# Antibody variants against a DUF5615 domain-containing protein

A phenylalanine on a target helix lay at the heart of this site, contacted by both chains of the starting antibody Fv. The target was a DUF5615 domain-containing protein from the Terrabacteria group.

Target sequence: MRFLLDESVEFRIATYLAQLGHDVRSIACDYSPGIKDHEVLALAQSEQRILITNDRDFGELIFRQALPHCGVILLRLPYPDLAPKLERLRVALERYSPDTGQFLVVTPRSIRVRRSHRH

Starting Fv: VH: EVQLVQSGAEVKKPGSSVKVSCKASGGTFRRSFVSWVRQAPGQGLEWMGGIKIIFGTINYAQKFQGRVTITADESTSTAYMELSSLRSEDTAVYYCAREDLLASTLRDSEVSWGQGTLVTVSS VL: NFMLTQPHSVSESPGKTVTISCTRSSGSIDFMPVYWYQQRPGSAPTTVIYRNVFRQSGVPDRFSGSIDSSSNSASLTISGLKTEDEADYYCQSADSSNTVYVFGGGTKLTVL

Predicted structure:
Amino acid sequence: MRFLLDESVEFRIATYLAQLGHDVRSIACDYSPGIKDHEVLALAQSEQRILITNDRDFGELIFRQALPHCGVILLRLPYPDLAPKLERLRVALERYSPDTGQFLVVTPRSIRVRRSHRH
Amino acid sequence: EVQLVQSGAEVKKPGSSVKVSCKASGGTFRRSFVSWVRQAPGQGLEWMGGIKIIFGTINYAQKFQGRVTITADESTSTAYMELSSLRSEDTAVYYCAREDLLASTLRDSEVSWGQGTLVTVSS
Amino acid sequence: NFMLTQPHSVSESPGKTVTISCTRSSGSIDFMPVYWYQQRPGSAPTTVIYRNVFRQSGVPDRFSGSIDSSSNSASLTISGLKTEDEADYYCQSADSSNTVYVFGGGTKLTVL
């Protein structure tokens, strides 16, 4: 899969995904600091990358402002250590449907698809 | 393969300036993060500053803020570092290093080093 | 504003394994990449490990990098030590905004 990680995500998560054979880019390492969330989302869309983020504000951009995306994985994992975060991400990736562009919300207890309101 | 070739050694008087060049060949210069690193005799490596060329972003280490100017010329694939108000403690080997940003994968962001430029500051 | 602390020197016999540590004084080691450089006497530095774990082209697979969150440190591990591995080794990382880069103080590896 192809991923973009925003500044909220630990770089060790990028290395983990790359070691699994994924195509990964990191805002923290590859782009200028201070890039805005809508610019991050536009970049993920233009490069056809699934956005991984800890920042809940991407929900506003997608569901209220209707900005396009190729998929989002929102991590809501208040773990102090990285190992439990990686395990939850591994489970989420096993359940992710890469051809749907879904918005997943990953918590310690659940992995759910967030959807737009029906007409 | 990215290769970095630096300008030759220089001898300078205190109070003067020096401008060191770093010419890149291979790779895509526009996607470069070029760092300048110095090493005084018998000492460790010290980061001075760097430029992310595609973004035009330039950052300096606090110690050198106000004395160092980093620039790049995309038409010649050359980065420059100018250090002003030279003192005897600025005697060092100055290196450029280049990392490829926006490579297709994280594995493709290798770091290359220049051969070094000796700058001697003496009266 | 942070420091990377390395041991001043380490030594080990040919064929053995050595680990060089790099401890970050503030902020989490997990957020920014760590790099490892080798410098032989009289030579420019060369890259061993970039972006935490990736070996530079031409670096033998007996060199490896790792990150440990609990000690807030990175490590360079060299197995099957050879006399040609005798060099100074530097770690490097960036501040949380990826604007300022910092080297560790360097570690002199002696192969006896």

All structures and effects on binding were computed, not measured. Binder residues are marked heavy or light and numbered sequentially along each chain. Each variant was built on and compared with the reference, the best design up to that point.

## Variant 1: heavy L102F + light M32Q + light N98G

Heavy L102 in CDR-H3 lay against target D30 and Y31, with a backbone hydrogen bond to target R25. Light M32 grazed target F11 and A28, and light N98 hydrogen-bonded to the latter's backbone. Following these replacements, the complex showed essentially unchanged predicted binding, and the reference stayed.

Heavy F102 kept the backbone bond and rested on target R25 and Y31. Light Q32 remained peripheral and light G98 lost contact, a loss perhaps offset by a new bond from heavy K52 to the target Y31 backbone.

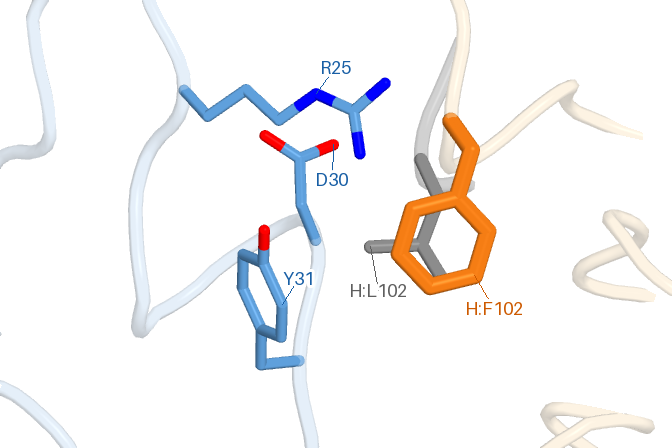
Heavy L102F, with the old side chain gray, the new one orange, and target R25, D30 and Y31 blue. Here and below, any dashes link polar atoms that lie close in one sampled model; a bond that most other predictions lack is treated as absent in the text.

## Variant 2: heavy L106W + heavy R107Q + light F54S

Heavy L106 touched target F11, A14 and V24, while heavy R107 and light F54 both met target A18. Under these replacements, modelled affinity hardly moved, and none was kept.

Heavy W106 spread across target F11, A14, T15 and A18, possibly compensating for the other two positions, which disengaged.

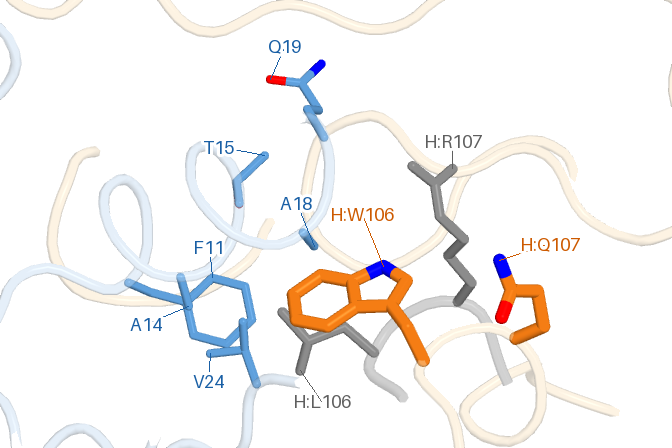
Heavy L106W + R107Q with target F11, A14, T15, A18, Q19 and V24.

## Variant 3: heavy K52R + light P33F

Heavy K52 only brushed target Y31, whereas light P33 in CDR-L1 nestled against target F11 and C29. Predicted affinity afterward stood far below that of the reference.

The complex could not be placed reliably. A phenyl ring may have been too bulky for the proline's niche.

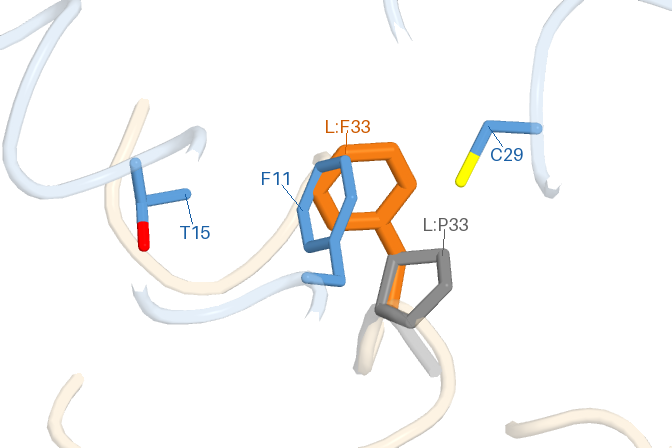
Light P33F, overlaid on the earlier pose, with target F11, T15 and C29.

## Variant 4: heavy L101R + light P33F

The binder was altered again at light P33 and also at heavy L101, which skimmed target C29 and D30. Its predicted grip was thereby greatly loosened.

Again no dependable pose emerged. Light P33F was the common suspect, although it was never tested alone.

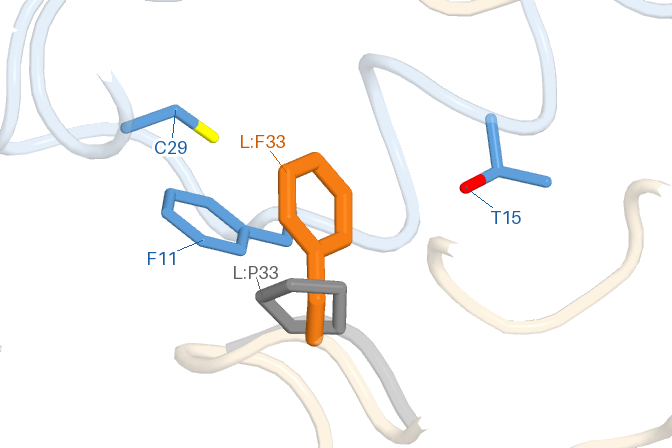
Light P33F with target F11, T15 and C29.

## Variant 5: heavy L106P + light F31M

Heavy L106 touched target F11, A14 and V24. Light F31 lay on target V9 and E10 and bonded backbone to backbone with target F11. With this pair, computed binding was up, and the variant became the reference.

Light M31 kept the backbone bond and the contact with target E10, while heavy P106 made no lasting contact. The contacts did not explain the gain, though proline may have stiffened CDR-H3.

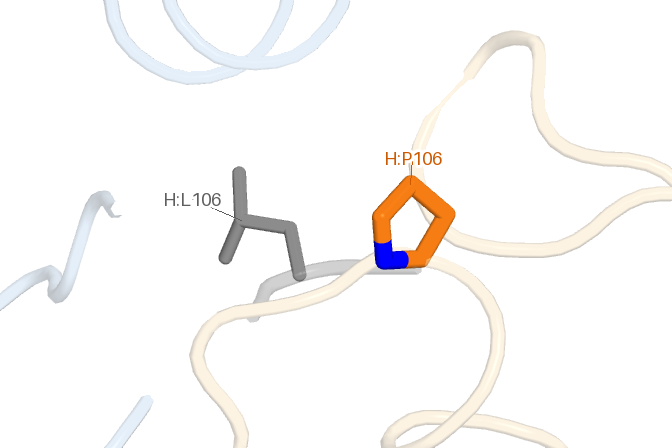
Heavy L106P, with the old binder overlaid on the new pose.

## Variant 6: heavy S104T + light D30L

Heavy S104 lightly touched target D23, V24, R25 and R49. Light D30 lay against target E10, formed a salt bridge with target R12, and shared backbone bonds with target F11 and R12. According to the model, these replacements sharply decreased binding.

No trustworthy pose remained. Leucine cannot pair with arginine's charge, so losing the salt bridge was a plausible cause.

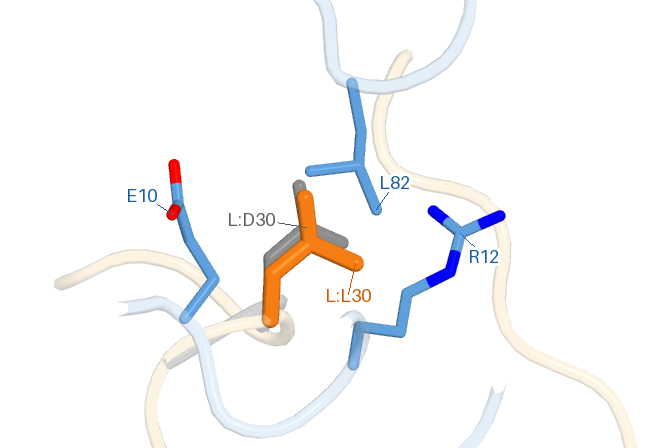
Light D30L, overlaid on the earlier pose, with target E10, R12 and L82.

## Variant 7: heavy F55Y + light R51E

Heavy F55 in CDR-H2 rested on target Y31 and S32. Light R51 in CDR-L2 leaned on target F11 and formed a salt bridge with target D30. Following these replacements, the complex showed severely impaired predicted binding.

The pose was uncertain, but a glutamate facing that aspartate could have turned attraction into repulsion.

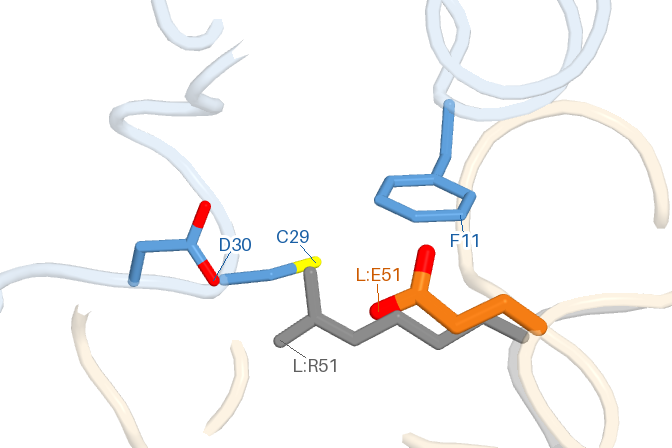
Light R51E, overlaid on the earlier pose, with target F11, C29 and D30.

## Variant 8: heavy F55N + light M32W

Heavy F55 covered target Y31 and S32, and light M32 grazed target F11, A28 and C29. Under these replacements, modelled affinity moved steeply downward.

Heavy N55 hydrogen-bonded to target S32, light W32 only brushed target F11, and heavy L102 lost its bond to target R25. Lost aromatic packing or the tryptophan's bulk could have been responsible.

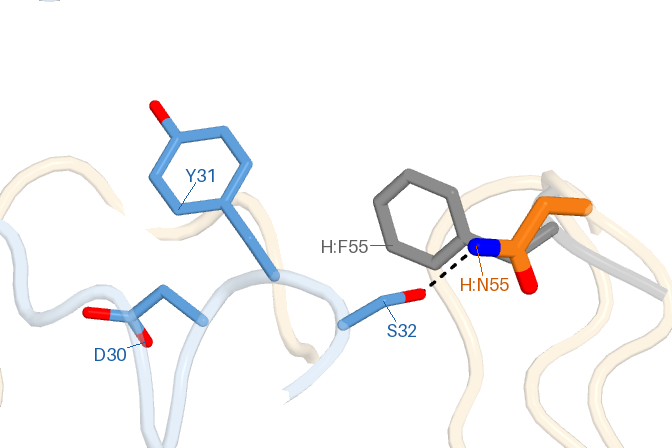
Heavy F55N with target D30, Y31 and S32.

## Variant 9: heavy F55K + light R51K + light T99V

Heavy F55 met target Y31 and S32, light R51 engaged target F11 and D30, and light T99 scarcely reached target P33. Expected affinity afterward stood below that of the reference.

The lysines retained packing against target Y31 and F11, respectively, but the salt bridge disappeared, as did the bond from heavy L102 to target R25. Light V99 had no stable contact. Positive charge alone seemed insufficient to hold the bridge.

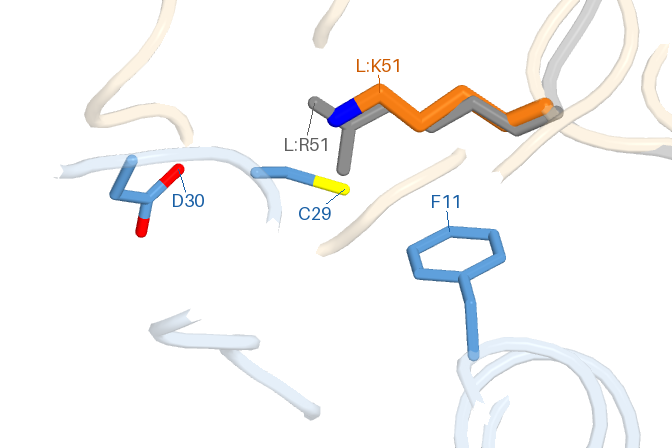
Light R51K with target F11, C29 and D30.

## Variant 10: heavy T57L + heavy P106H

The binder was altered at heavy T57, which hydrogen-bonded to target S32 and touched target P33, and at the unengaged heavy P106. Its predicted grip was thereby tightened, and both replacements were carried forward.

Heavy L57 settled against target S32, and heavy H106 reached target A18. Heavy L102 also gained packing with target R25, and light N98 with target C29. Added packing may have outweighed the hydrogen bonds lost at heavy 57 and light 98.

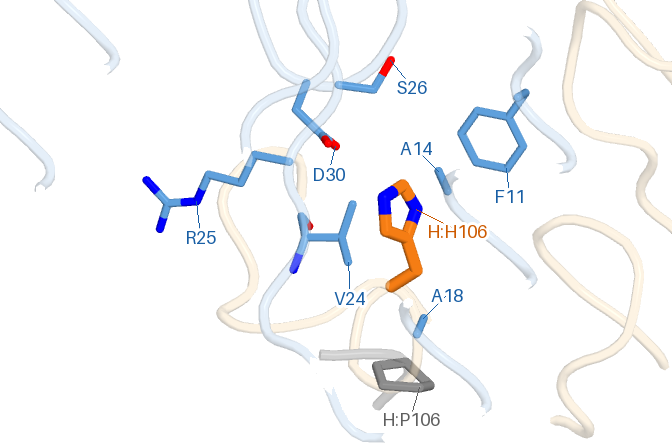
Heavy P106H with target F11, A14, A18, V24, R25, S26 and D30.

## Variant 11: heavy A103E + light M32V + light R51H

Heavy A103 grazed target R25, light M32 skimmed target F11, A28 and C29, and light R51 still paired with target D30. With this set, computed binding was far down against the reference.

Heavy E103 gained a backbone bond to target R49, and light V32 stayed marginal. Light H51 touched target F11 but made no salt bridge, while heavy L102 lost packing with target R25 and Y31. Either loss could have contributed.

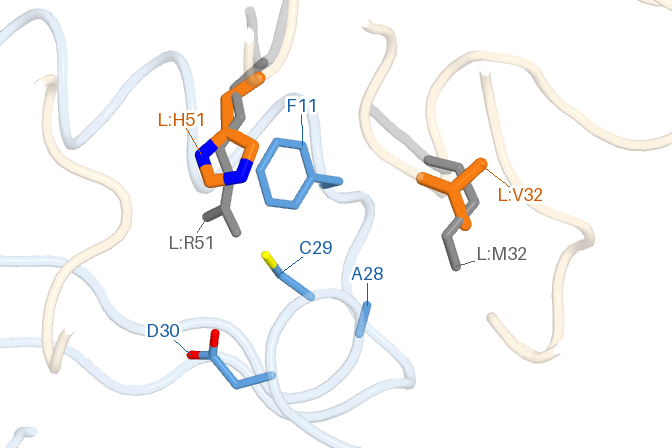
Light R51H + M32V with target F11, A28, C29 and D30.

## Variant 12: heavy D100A + heavy H106P + heavy S109Y

Of these CDR-H3 residues, only heavy H106 had a steady contact, with target A18. According to the model, the replacements increased binding, and this variant became the reference.

Heavy P106 kept that contact, and heavy Y109 lay against target D30 and hydrogen-bonded to it. The same aspartate gained a backbone bond with heavy L102 but lost its salt bridge to light R51, and heavy R31 came near the like-charged target R25. The tyrosine may have made up for these costs, and removing heavy D100 may have eased repulsion from the target aspartate.

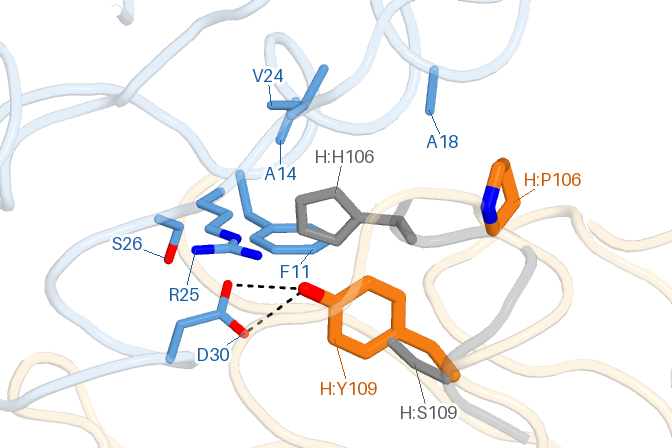
Heavy H106P + S109Y with target F11, A14, A18, V24, R25, S26 and D30.

## Variant 13: heavy L102V + heavy S104N + light V53S

Heavy L102 engaged target R25, D30 and Y31, heavy S104 brushed target H22 through R25, and light V53 rested on target T15 and Q19. Following these replacements, the complex showed impaired predicted binding.

Both heavy positions disengaged, while light S53 hydrogen-bonded to target Q19. The shorter, branched valine perhaps could not fill the leucine's place.

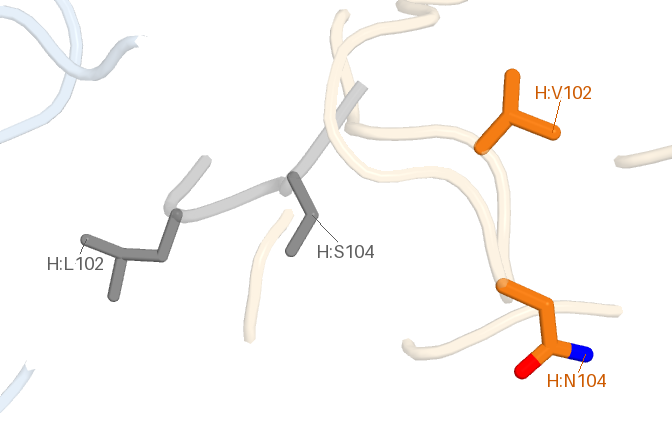
Heavy L102V + S104N, with the old binder overlaid on the new pose.

## Variant 14: light M32V + light F54T

Light M32 grazed target F11 and A28, and light F54 covered target T15, A18 and Q19. Under these replacements, modelled affinity moved downward.

Light V32 remained marginal and light T54 made no lasting contact, suggesting that the helix face favored the broad ring.

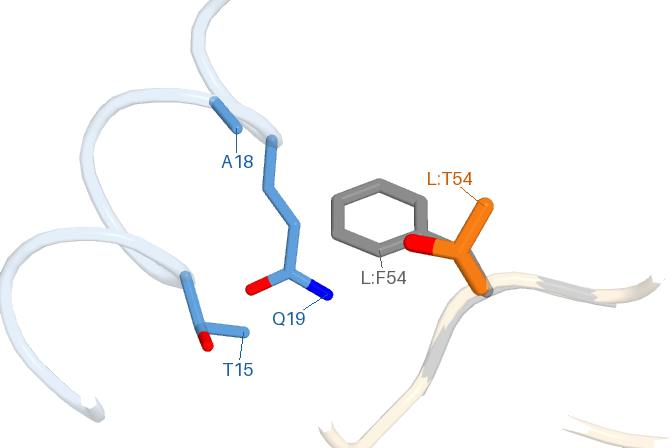
Light F54T with target T15, A18 and Q19.

## What the predictions favored

Variant 12 was best overall, with predicted binding far above the start. It carried heavy T57L + D100A + L106P + S109Y and light F31M.

Final Fv: VH: EVQLVQSGAEVKKPGSSVKVSCKASGGTFRRSFVSWVRQAPGQGLEWMGGIKIIFGLINYAQKFQGRVTITADESTSTAYMELSSLRSEDTAVYYCAREALLASTPRDYEVSWGQGTLVTVSS VL: NFMLTQPHSVSESPGKTVTISCTRSSGSIDMMPVYWYQQRPGSAPTTVIYRNVFRQSGVPDRFSGSIDSSSNSASLTISGLKTEDEADYYCQSADSSNTVYVFGGGTKLTVL

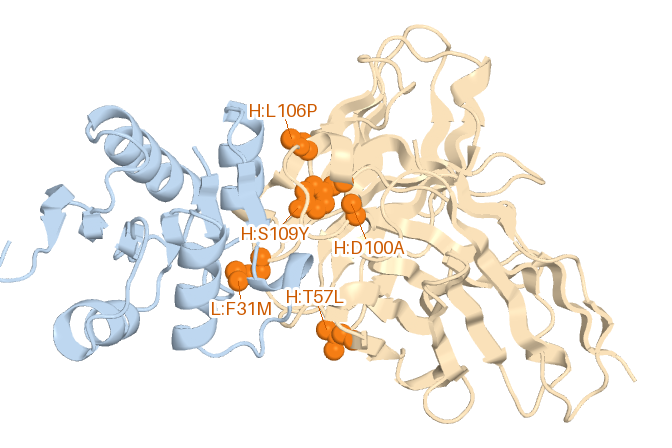
The final complex, with the target pale blue, the binder pale orange and side chains that differ from the start as orange spheres.

Because replacements came in groups, preferences at single positions remained inferences. On the light chain, the predictions favored acidic D30 facing target R12, M31 with its backbone bond to target F11, compact P33 and long R51 against that phenylalanine, and aromatic F54 on the helix. On the heavy chain, they favored hydrophobic F55, L57 and L102 around target Y31 and S32, with Y109 hydrogen-bonding to target D30. Heavy position 106 accepted several side chains.

The predictions argued against bulk at light 33, loss of the acid at light 30, replacement of light R51, smaller side chains at heavy 102 or light 54, and polar replacements at heavy 55.